Client: The target is the SCP2 sterol-binding domain-containing protein from Mesorhizobium caraganae, and the binder is a nanobody, each numbered sequentially along its own chain.
Target sequence: MRQATRIAARARQRLRKRPALTRGKTQRDEENSMGVQEIAEKIKSRVASAGFEHSVKFDTGSDGVIVIDGATISTTDAPTDCTVKLSLDDLDSLIAGDLNPTMAFMSGKIKVEGDMTVAMALSQLLG
Starting nanobody, the first template: DVQLQASGGGSVQAGGSLRLSCVASQNISSAYPMGWYRQVPGSQRERVALIQDDRTAYAGSVEGRFTISRDNAKNSIYLQMNNLKPEDSAVYYCRALIGGPYWGQGTQVTVSS

This is the structural model for those sequences.
């Protein structure tokens, strides 16, 4: 009884209780971040070792972004030379090598905004 | 195709302010990155401030002193430069990335001590 009550106060602690809850707004934000963060971790060493002379953003809408600027990678949004818009599933396929970047662009699975030559350079790094 | 016209440069004493304007010849969606770069003779052009949608980024040397903004109705971006230092003296260029890079002609900023 007291445990359930205290759970609610702090998080209400994940409560227990009520846990339920909730309200999931925070959890939904975390899930979105962890989706792109997992993908960012998969490619982090490729980006760090190869380097990239430009900046590019993978924008999956409400699921989050991955920003690559030089040898650094982040899930915090910022202006980039090139923005590649696609679904989270298509991004995961792209990174895994299961989606050809050029074919994805030609088929409309991805949309490119900004400097398109940056998108071409990135595809050779990843694909 | 797209033409960018930068203006607002001039000479000013250290500690002064200037506002640069860059007008595009046609509407440019806020999704396309735009920004200000500067170059002193003998050096490479460096990023000063960038804007894309509601995101901005600044070079560390100007953060807190310069502010980039956009007015979509006027097809323009601006650079408000406050507390200017002699080190800010350079030719300033605006740039838009619309498939490829488009550069304005430079506008000179000269800050005397």
């Amino acid at each position: 009884m007291r445990q359930a009550t205290r759970i609610a106060a702090r998080a209400r602690q994940r409560l227990r209780k009520r846990p339920a809850l909730t309200r999931g707004k925070t959890q939904r934000d975390e899930e979105n971040s962890m989706g792109v963060q997992e993908i960012a971790e998969k490619i982090k060493s490729r980006v760090a070792s190869a380097g990239f002379e430009h900046s590019v953003k993978f924008d999956t809408g409400s699921d989050g972004v991955i920003v690559i600027d030089g040898a650094t990678i982040s899930t915090t949004d910022a202006p980039t030379d090139c923005t590649v818009k696609l679904s989270l599933d298509d991004l995961d396929s792209l990174i895994a090598g299961d989606l050809n970047p050029t074919m994805a662009f030609m088929s409309g699975k991805i949309k490119v905004e900004g400097d398109m030559t940056v998108a071409m350079a990135l595809s050779q790094l990843l694909g | 195709d797209v033409q960018l016209q930068a203006s607002g440069g001039g000479s000013v004493q250290a500690g002064g302010s200037l506002r640069l304007s860059c007008v595009a010849s046609q509407n440019i969606s806020s999704a396309y990155p735009m920004g200000w770069y500067r170059q002193v003779p003998g050096s490479q052009r460096e990023r000063v401030a960038l804007i894309q949608d509601d995101r901005t980024a600044y070079a560390g040397s100007v953060e807190g002193r310069f502010t980039i903004s956009r007015d979509n109705a006027k097809n323009s971006i601006y650079l408000q430069m406050n507390n200017l230092k002699p080190e800010d003296s350079a030719v300033y260029y605006c740039r838009a990335l619309i498939g490829g890079p488009y550069w304005g002609q430079g506008t000179q900023v000269t800050v005397s001590s």
All structures here are modelled, and every effect on binding is read from a computed interface score, not from an experiment.

Client: The first mutant is P33T + L97N, one substitution in the binder's CDR1 and one in its CDR3. What happens?

Consultant: Predicted binding is greatly reduced, so the template stays as it is. In the template, P33 packs against T80, D81 and G114 of the target, while L97 rests on D81, G114 and D115. The model finds no reliable placement for the mutant, so its new contacts can't be read. A likely factor is N97, which puts a polar group where leucine made nonpolar contact, but the pair doesn't separate the two effects.

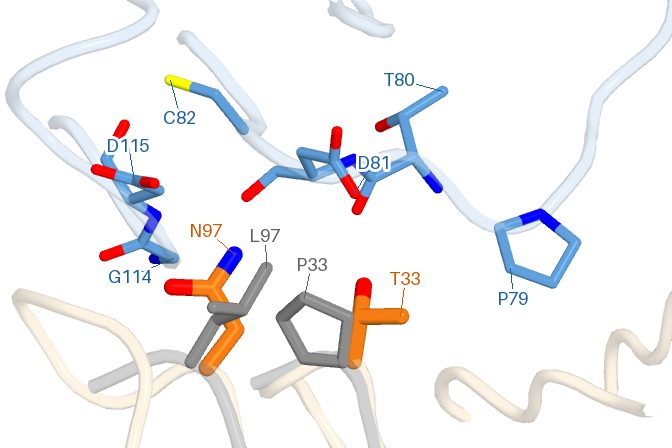
Close-up of P33T + L97N, old side chains in gray, new ones in orange and target residues P79, T80, D81, C82, G114 and D115 in blue. Here and below, any dashes link polar atoms that lie close in one sampled model; the description keeps to bonds found in a majority of the models.

Client: And P33N + L97H, at the same two positions?

Consultant: The predicted effect is negative, though less severe. Here the new contacts are visible: the N33 side chain hydrogen-bonds to the backbone of T80, and H97 both packs on G114 and hydrogen-bonds to its backbone. Y32 also picks up C82 and T83. Against that, position 97 no longer packs on D81 or D115, and Q52 in CDR2 loses its hydrogen bonds to T83 and to the T80 backbone. The new polar contacts probably don't repay those losses. The template is unchanged.

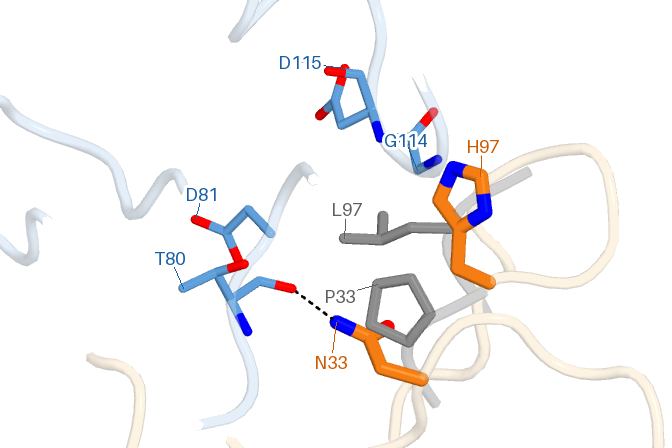
Close-up of P33N + L97H with target residues T80, D81, G114 and D115.

Client: What if both positions stay nonpolar, as in P33V + L97F?

Consultant: Predicted binding is reduced again, and the template is kept. Valine and phenylalanine are both hydrophobic, yet the model can't place them with confidence against the surface that P33 and L97 covered. Nonpolar character alone therefore seems insufficient. The bulk of F97 may be a problem, but V33 changes at the same time.

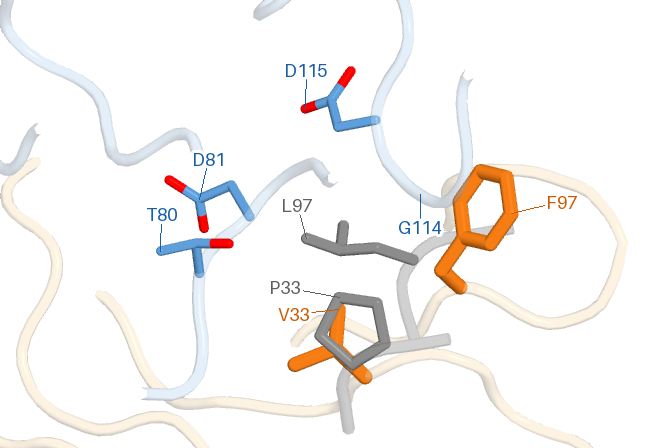
Close-up of P33V + L97F with target residues T80, D81, G114 and D115.

Client: Next is Y32L + I98L, in CDR1 and CDR3. How does that mutant compare with the template?

Consultant: It is much worse in the predictions, and the template stands. Y32 packs on the target's E113, whereas I98 only grazes G114. No dependable pose emerges for the mutant. Since isoleucine and leucine are so alike, the loss of tyrosine's aromatic ring and hydroxyl is the more likely cause, though the pair leaves this unproven.

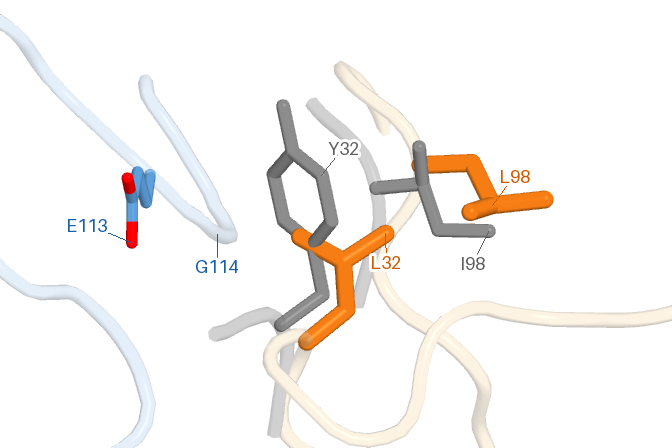
Close-up of Y32L + I98L with target residues E113 and G114.

Client: Consider A31G + L97V, which trims a side chain in CDR1 and another in CDR3.

Consultant: Predicted binding is improved, and this mutant becomes the template. A31 only brushed E113, and G31 has no lasting contact with the target. V97 still packs on G114 and D115 but gives up D81. The binder also shifts in its pose, and P33 no longer packs on G114. Fewer listed contacts with a better result is not something the contacts explain; a smaller side chain at 97 may simply fit the shifted pose. Credit belongs to the pair, not to either substitution.

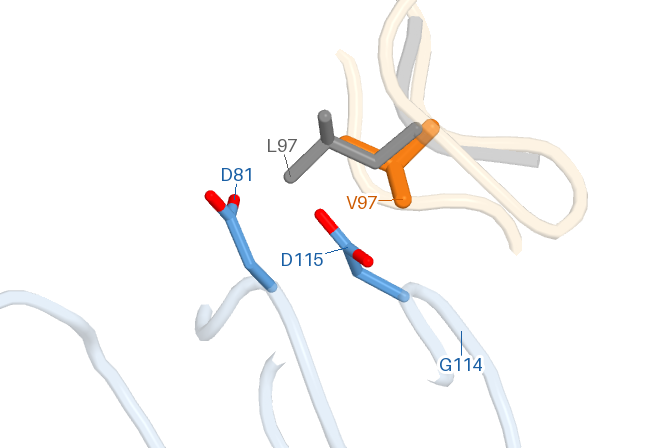
Close-up of L97V, with the old binder laid onto the new pose and target residues D81, G114 and D115.

Client: On that new template, what does P101M do near the end of CDR3?

Consultant: The predicted effect is strongly negative, so the substitution is not carried forward. P101 has only a marginal contact with D115, and M101 can't be placed reliably. Methionine is longer and more flexible than proline, which may unsettle the loop in this template, but the contacts don't show why the drop is so large.

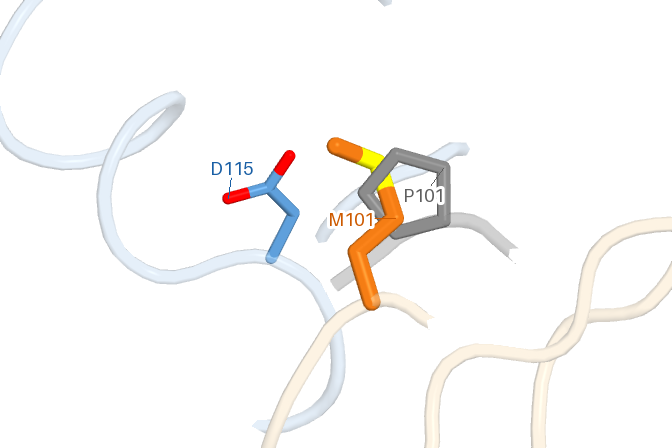
Close-up of P101M with target residue D115.

Client: How about P33Y + I51L, in CDR1 and CDR2?

Consultant: Predicted binding falls sharply, and the template remains. P33 now packs on T80 and D81, while I51 merely skims P79. Neither new side chain has a trustworthy position. I51L is a mild change, so the much larger, aromatic Y33 is the likelier source of trouble, without being shown to be so.

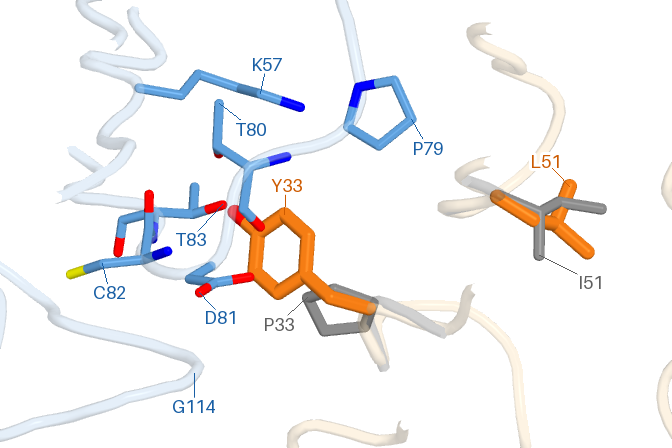
Close-up of P33Y + I51L, with the mutant laid onto the earlier pose and target residues K57, P79, T80, D81, C82, T83 and G114.

Client: Now two neighbors in CDR2, L50S + Q52L. One becomes polar, the other nonpolar.

Consultant: This mutant is predicted to bind far less well, and the template holds. L50 packs on P79. Q52 packs there too, and its side chain hydrogen-bonds to K57 and to the backbone of T80. The swap plausibly hurts on both counts: serine offers P79 little nonpolar surface, and leucine can't hydrogen-bond to K57 or T80. The model gives no firm pose, and the pair can't apportion the loss.

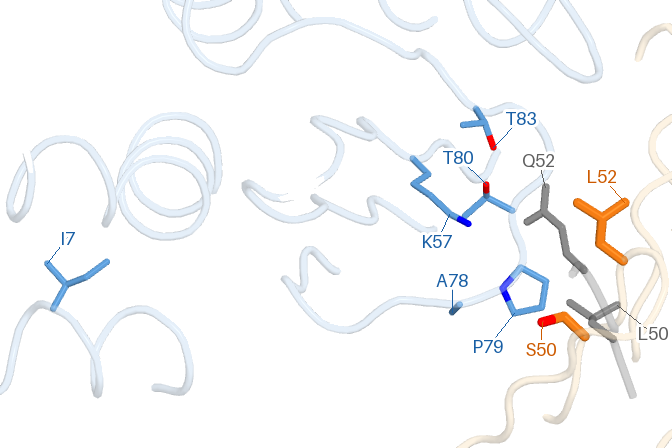
Close-up of L50S + Q52L with target residues I7, K57, A78, P79, T80 and T83.

Client: Does P33L + Y58R do anything for CDR1 and CDR2?

Consultant: Predicted binding is reduced by a large margin, leaving the template in place. P33 packs on T80 and D81, but Y58 has no steady contact with the target to lose. The mutant's pose is unreliable, so the contacts can't say whether the bulkier L33 or the added charge of R58 matters more.

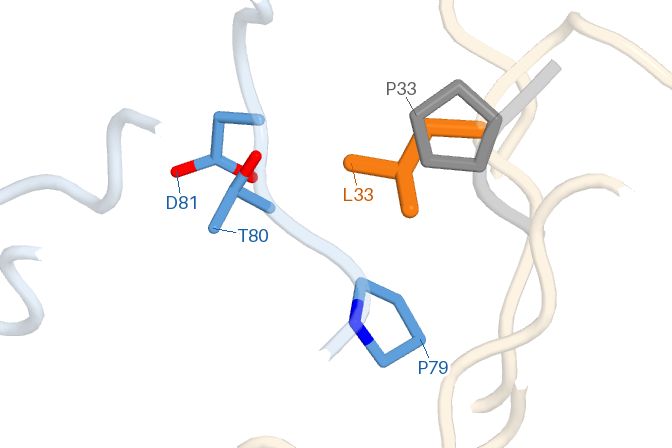
Close-up of P33L with target residues P79, T80 and D81.

Client: R55Y is a single substitution in CDR2. What becomes of it?

Consultant: The predictions put it far below the template, which is retained. R55 packs on D77, A78 and P79 and forms a salt bridge with D77, although the target's K57, also positive, lies close by. Tyrosine would ease that repulsion but can't replace the salt bridge, which is probably the greater loss. Y55 itself has no confident placement.

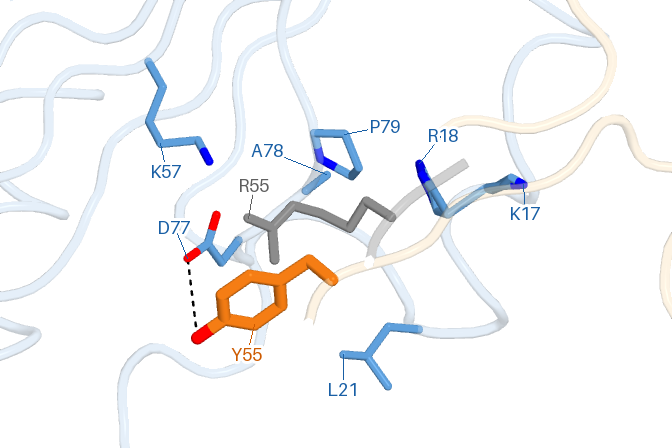
Close-up of R55Y with target residues K17, R18, L21, K57, D77, A78 and P79.

Client: Take P33T by itself, then, on the current template.

Consultant: Predicted binding is improved, and the template now carries A31G + L97V + P33T. The packing of P33 on T80 and D81 gives way to a hydrogen bond from the T33 side chain to the T80 backbone. As the pose shifts, Y32 gains packing on G114, and V97 regains D81. A small polar side chain seems to suit this spot. The gain belongs to P33T in this template; the same substitution failed beside N97 in the starting one.

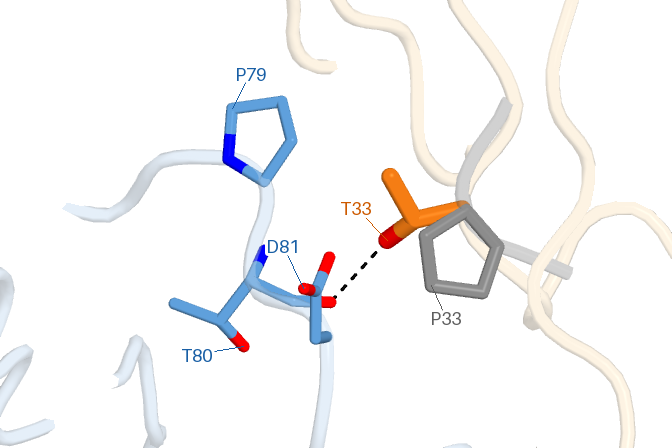
Close-up of P33T with target residues P79, T80 and D81.

Client: And G99P, in the middle of CDR3?

Consultant: The predicted effect is negative, and G99 stays. Its backbone pairs by hydrogen bonds with the backbones of G114 and M116, while P99 only touches V112 and E113 lightly. The pose shifts: Y37 gains a hydrogen bond to D81, R47 gains one to S55, and Y32 moves from G114 to E113. T33 and Q52 both lose their hydrogen bonds to the T80 backbone. Rigid proline may suit this stretch poorly, but with gains and losses so mixed, the cause is uncertain.

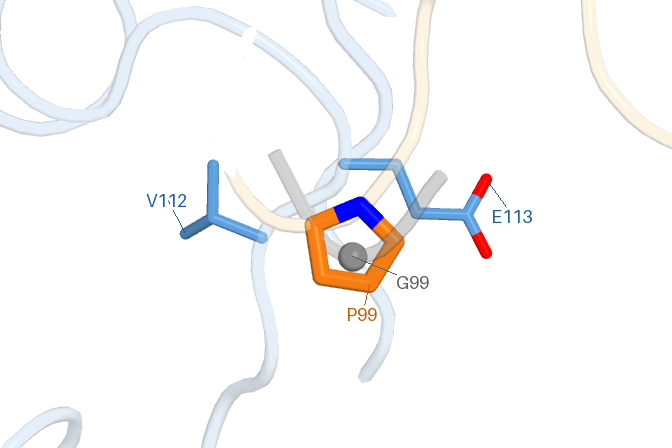
Close-up of G99P, with the old binder laid onto the new pose and target residues V112 and E113.

Client: Then I98Y + P101M, which brings M101 back with a new neighbor in CDR3.

Consultant: Predicted binding is improved, and both substitutions join the template. M101 now packs on G114 and D115, where P101 only brushed D115; Y98 has no steady contact of its own. The pose shifts much as it does with G99P, with the same hydrogen bonds gained by Y37 and R47 and the same ones lost by T33 and Q52. L50 also reaches T80. The nonpolar contact from M101 probably helps, yet P101M alone failed in an earlier template. Either Y98 or the T33 background could account for the difference.

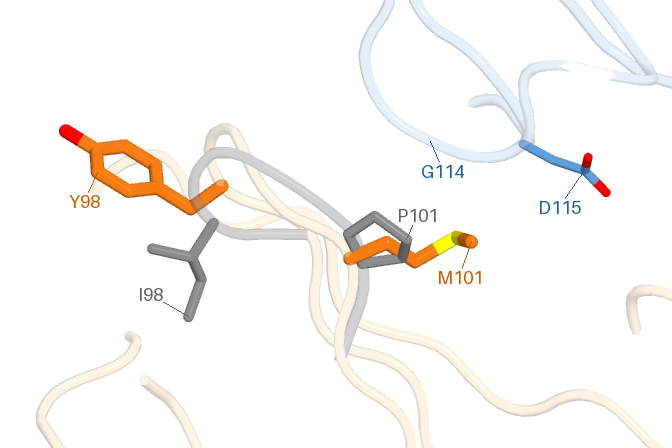
Close-up of I98Y + P101M, with the old binder laid onto the new pose and target residues G114 and D115.

Client: With acidic residues so close, what about V97K?

Consultant: Predicted binding drops heavily, and V97 is kept. It packs on E113 and G114, and lysine might look attractive beside E113. The model nevertheless finds no confident pose for K97. Charge attraction evidently isn't enough here; the site probably favors a compact, nonpolar side chain.

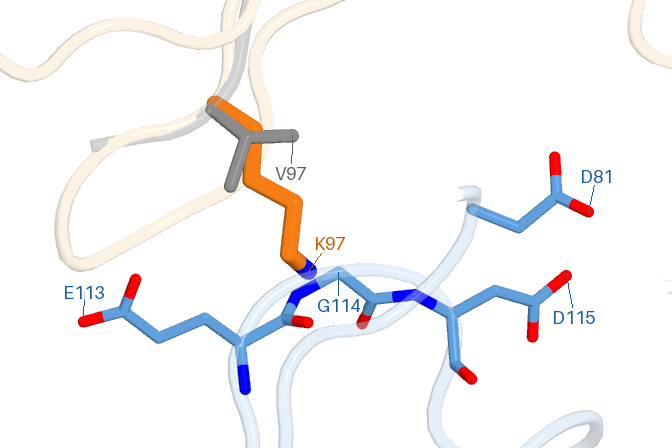
Close-up of V97K, with the mutant laid onto the earlier pose and target residues D81, E113, G114 and D115.

Client: L50R + G99R adds two positive charges, in CDR2 and CDR3. Does that work any better?

Consultant: No, predicted binding is greatly reduced, and the template is unchanged. R50 does form a salt bridge with D69, hydrogen-bonds to the P79 backbone and still packs on P79, while R99 only skirts G114. But the pose shifts, and the hydrogen bonds from Y37 to D81, R47 to S55 and R95 to the D81 backbone all disappear. Their loss likely outweighs the new salt bridge, though the two arginines can't be judged separately.

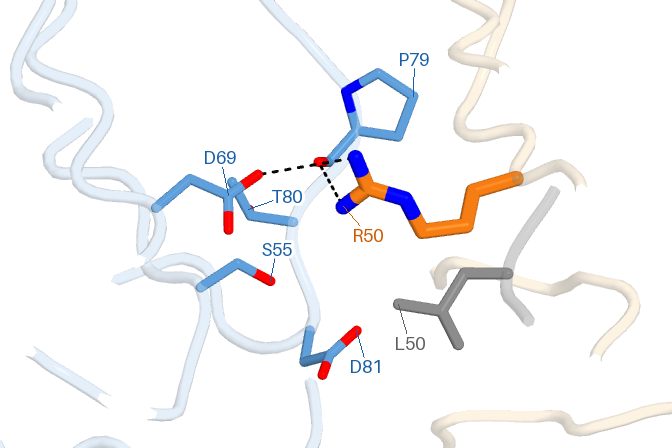
Close-up of L50R with target residues S55, D69, P79, T80 and D81.

Client: What about R55G + M101E, in CDR2 and CDR3?

Consultant: The predicted effect is strongly negative, so the template again holds. R55 packs on D77, but G55 only brushes P79. M101 packs on G114 and D115, whereas E101 barely reaches D115. Glycine has no side chain to cover D77, and E101 brings a negative charge near another one. Both probably hurt, in unknown proportion.

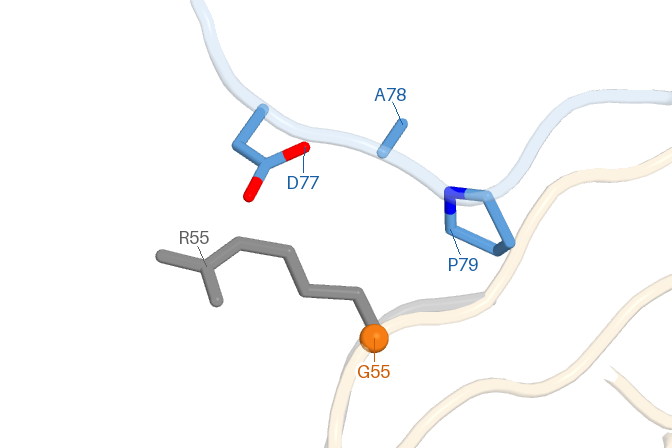
Close-up of R55G with target residues D77, A78 and P79.

Client: Which design is the best overall?

Consultant: It is the template carrying A31G + P33T + L97V + I98Y + P101M, with predicted binding far better than the start.
Final nanobody: DVQLQASGGGSVQAGGSLRLSCVASQNISSGYTMGWYRQVPGSQRERVALIQDDRTAYAGSVEGRFTISRDNAKNSIYLQMNNLKPEDSAVYYCRAVYGGMYWGQGTQVTVSS

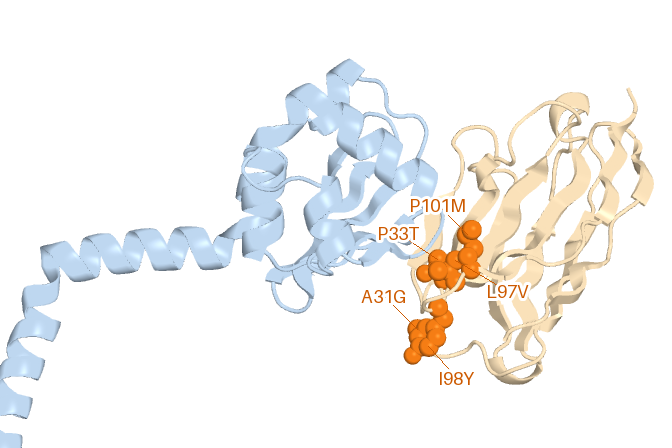
The whole final complex, with the target in pale blue, the binder in pale orange and the side chains that differ from the start as orange spheres.

Client: So what does this target want from a binder?

Consultant: The predictions favor a nonpolar patch framed by polar and positively charged groups. In CDR2, L50 packs on P79 and T80, and A57 also covers P79. Serine and arginine at 50 both fared badly, though always alongside another substitution. Q52 hydrogen-bonds to K57, so a side chain able to do that looks worth keeping. R55 covers D77, and R55Y alone is costly.

The binder's arginines also answer acidic residues: R47 pairs with D69 and hydrogen-bonds to S55, and R95 hydrogen-bonds to the D81 backbone. Y37 adds a hydrogen bond to D81. None of these three is itself varied, so their importance is inferred from contacts.

In CDR3, position 97 favors compact, nonpolar valine against E113 and G114. Lysine fails there alone; asparagine, histidine and phenylalanine fail only in pairs. M101 gives useful packing on G114 and D115, but its benefit is shown only together with Y98, and glutamate there looks unwise. G99 is best left alone, since proline lowers the prediction and arginine does so in company.

In CDR1, threonine is the favored choice at 33, while bulkier leucine and tyrosine fare poorly in pairs. Keeping Y32 is prudent, on the weaker evidence of one double mutant. Above all, a new salt bridge or hydrogen bond isn't a gain if the shifted pose gives up better contacts elsewhere.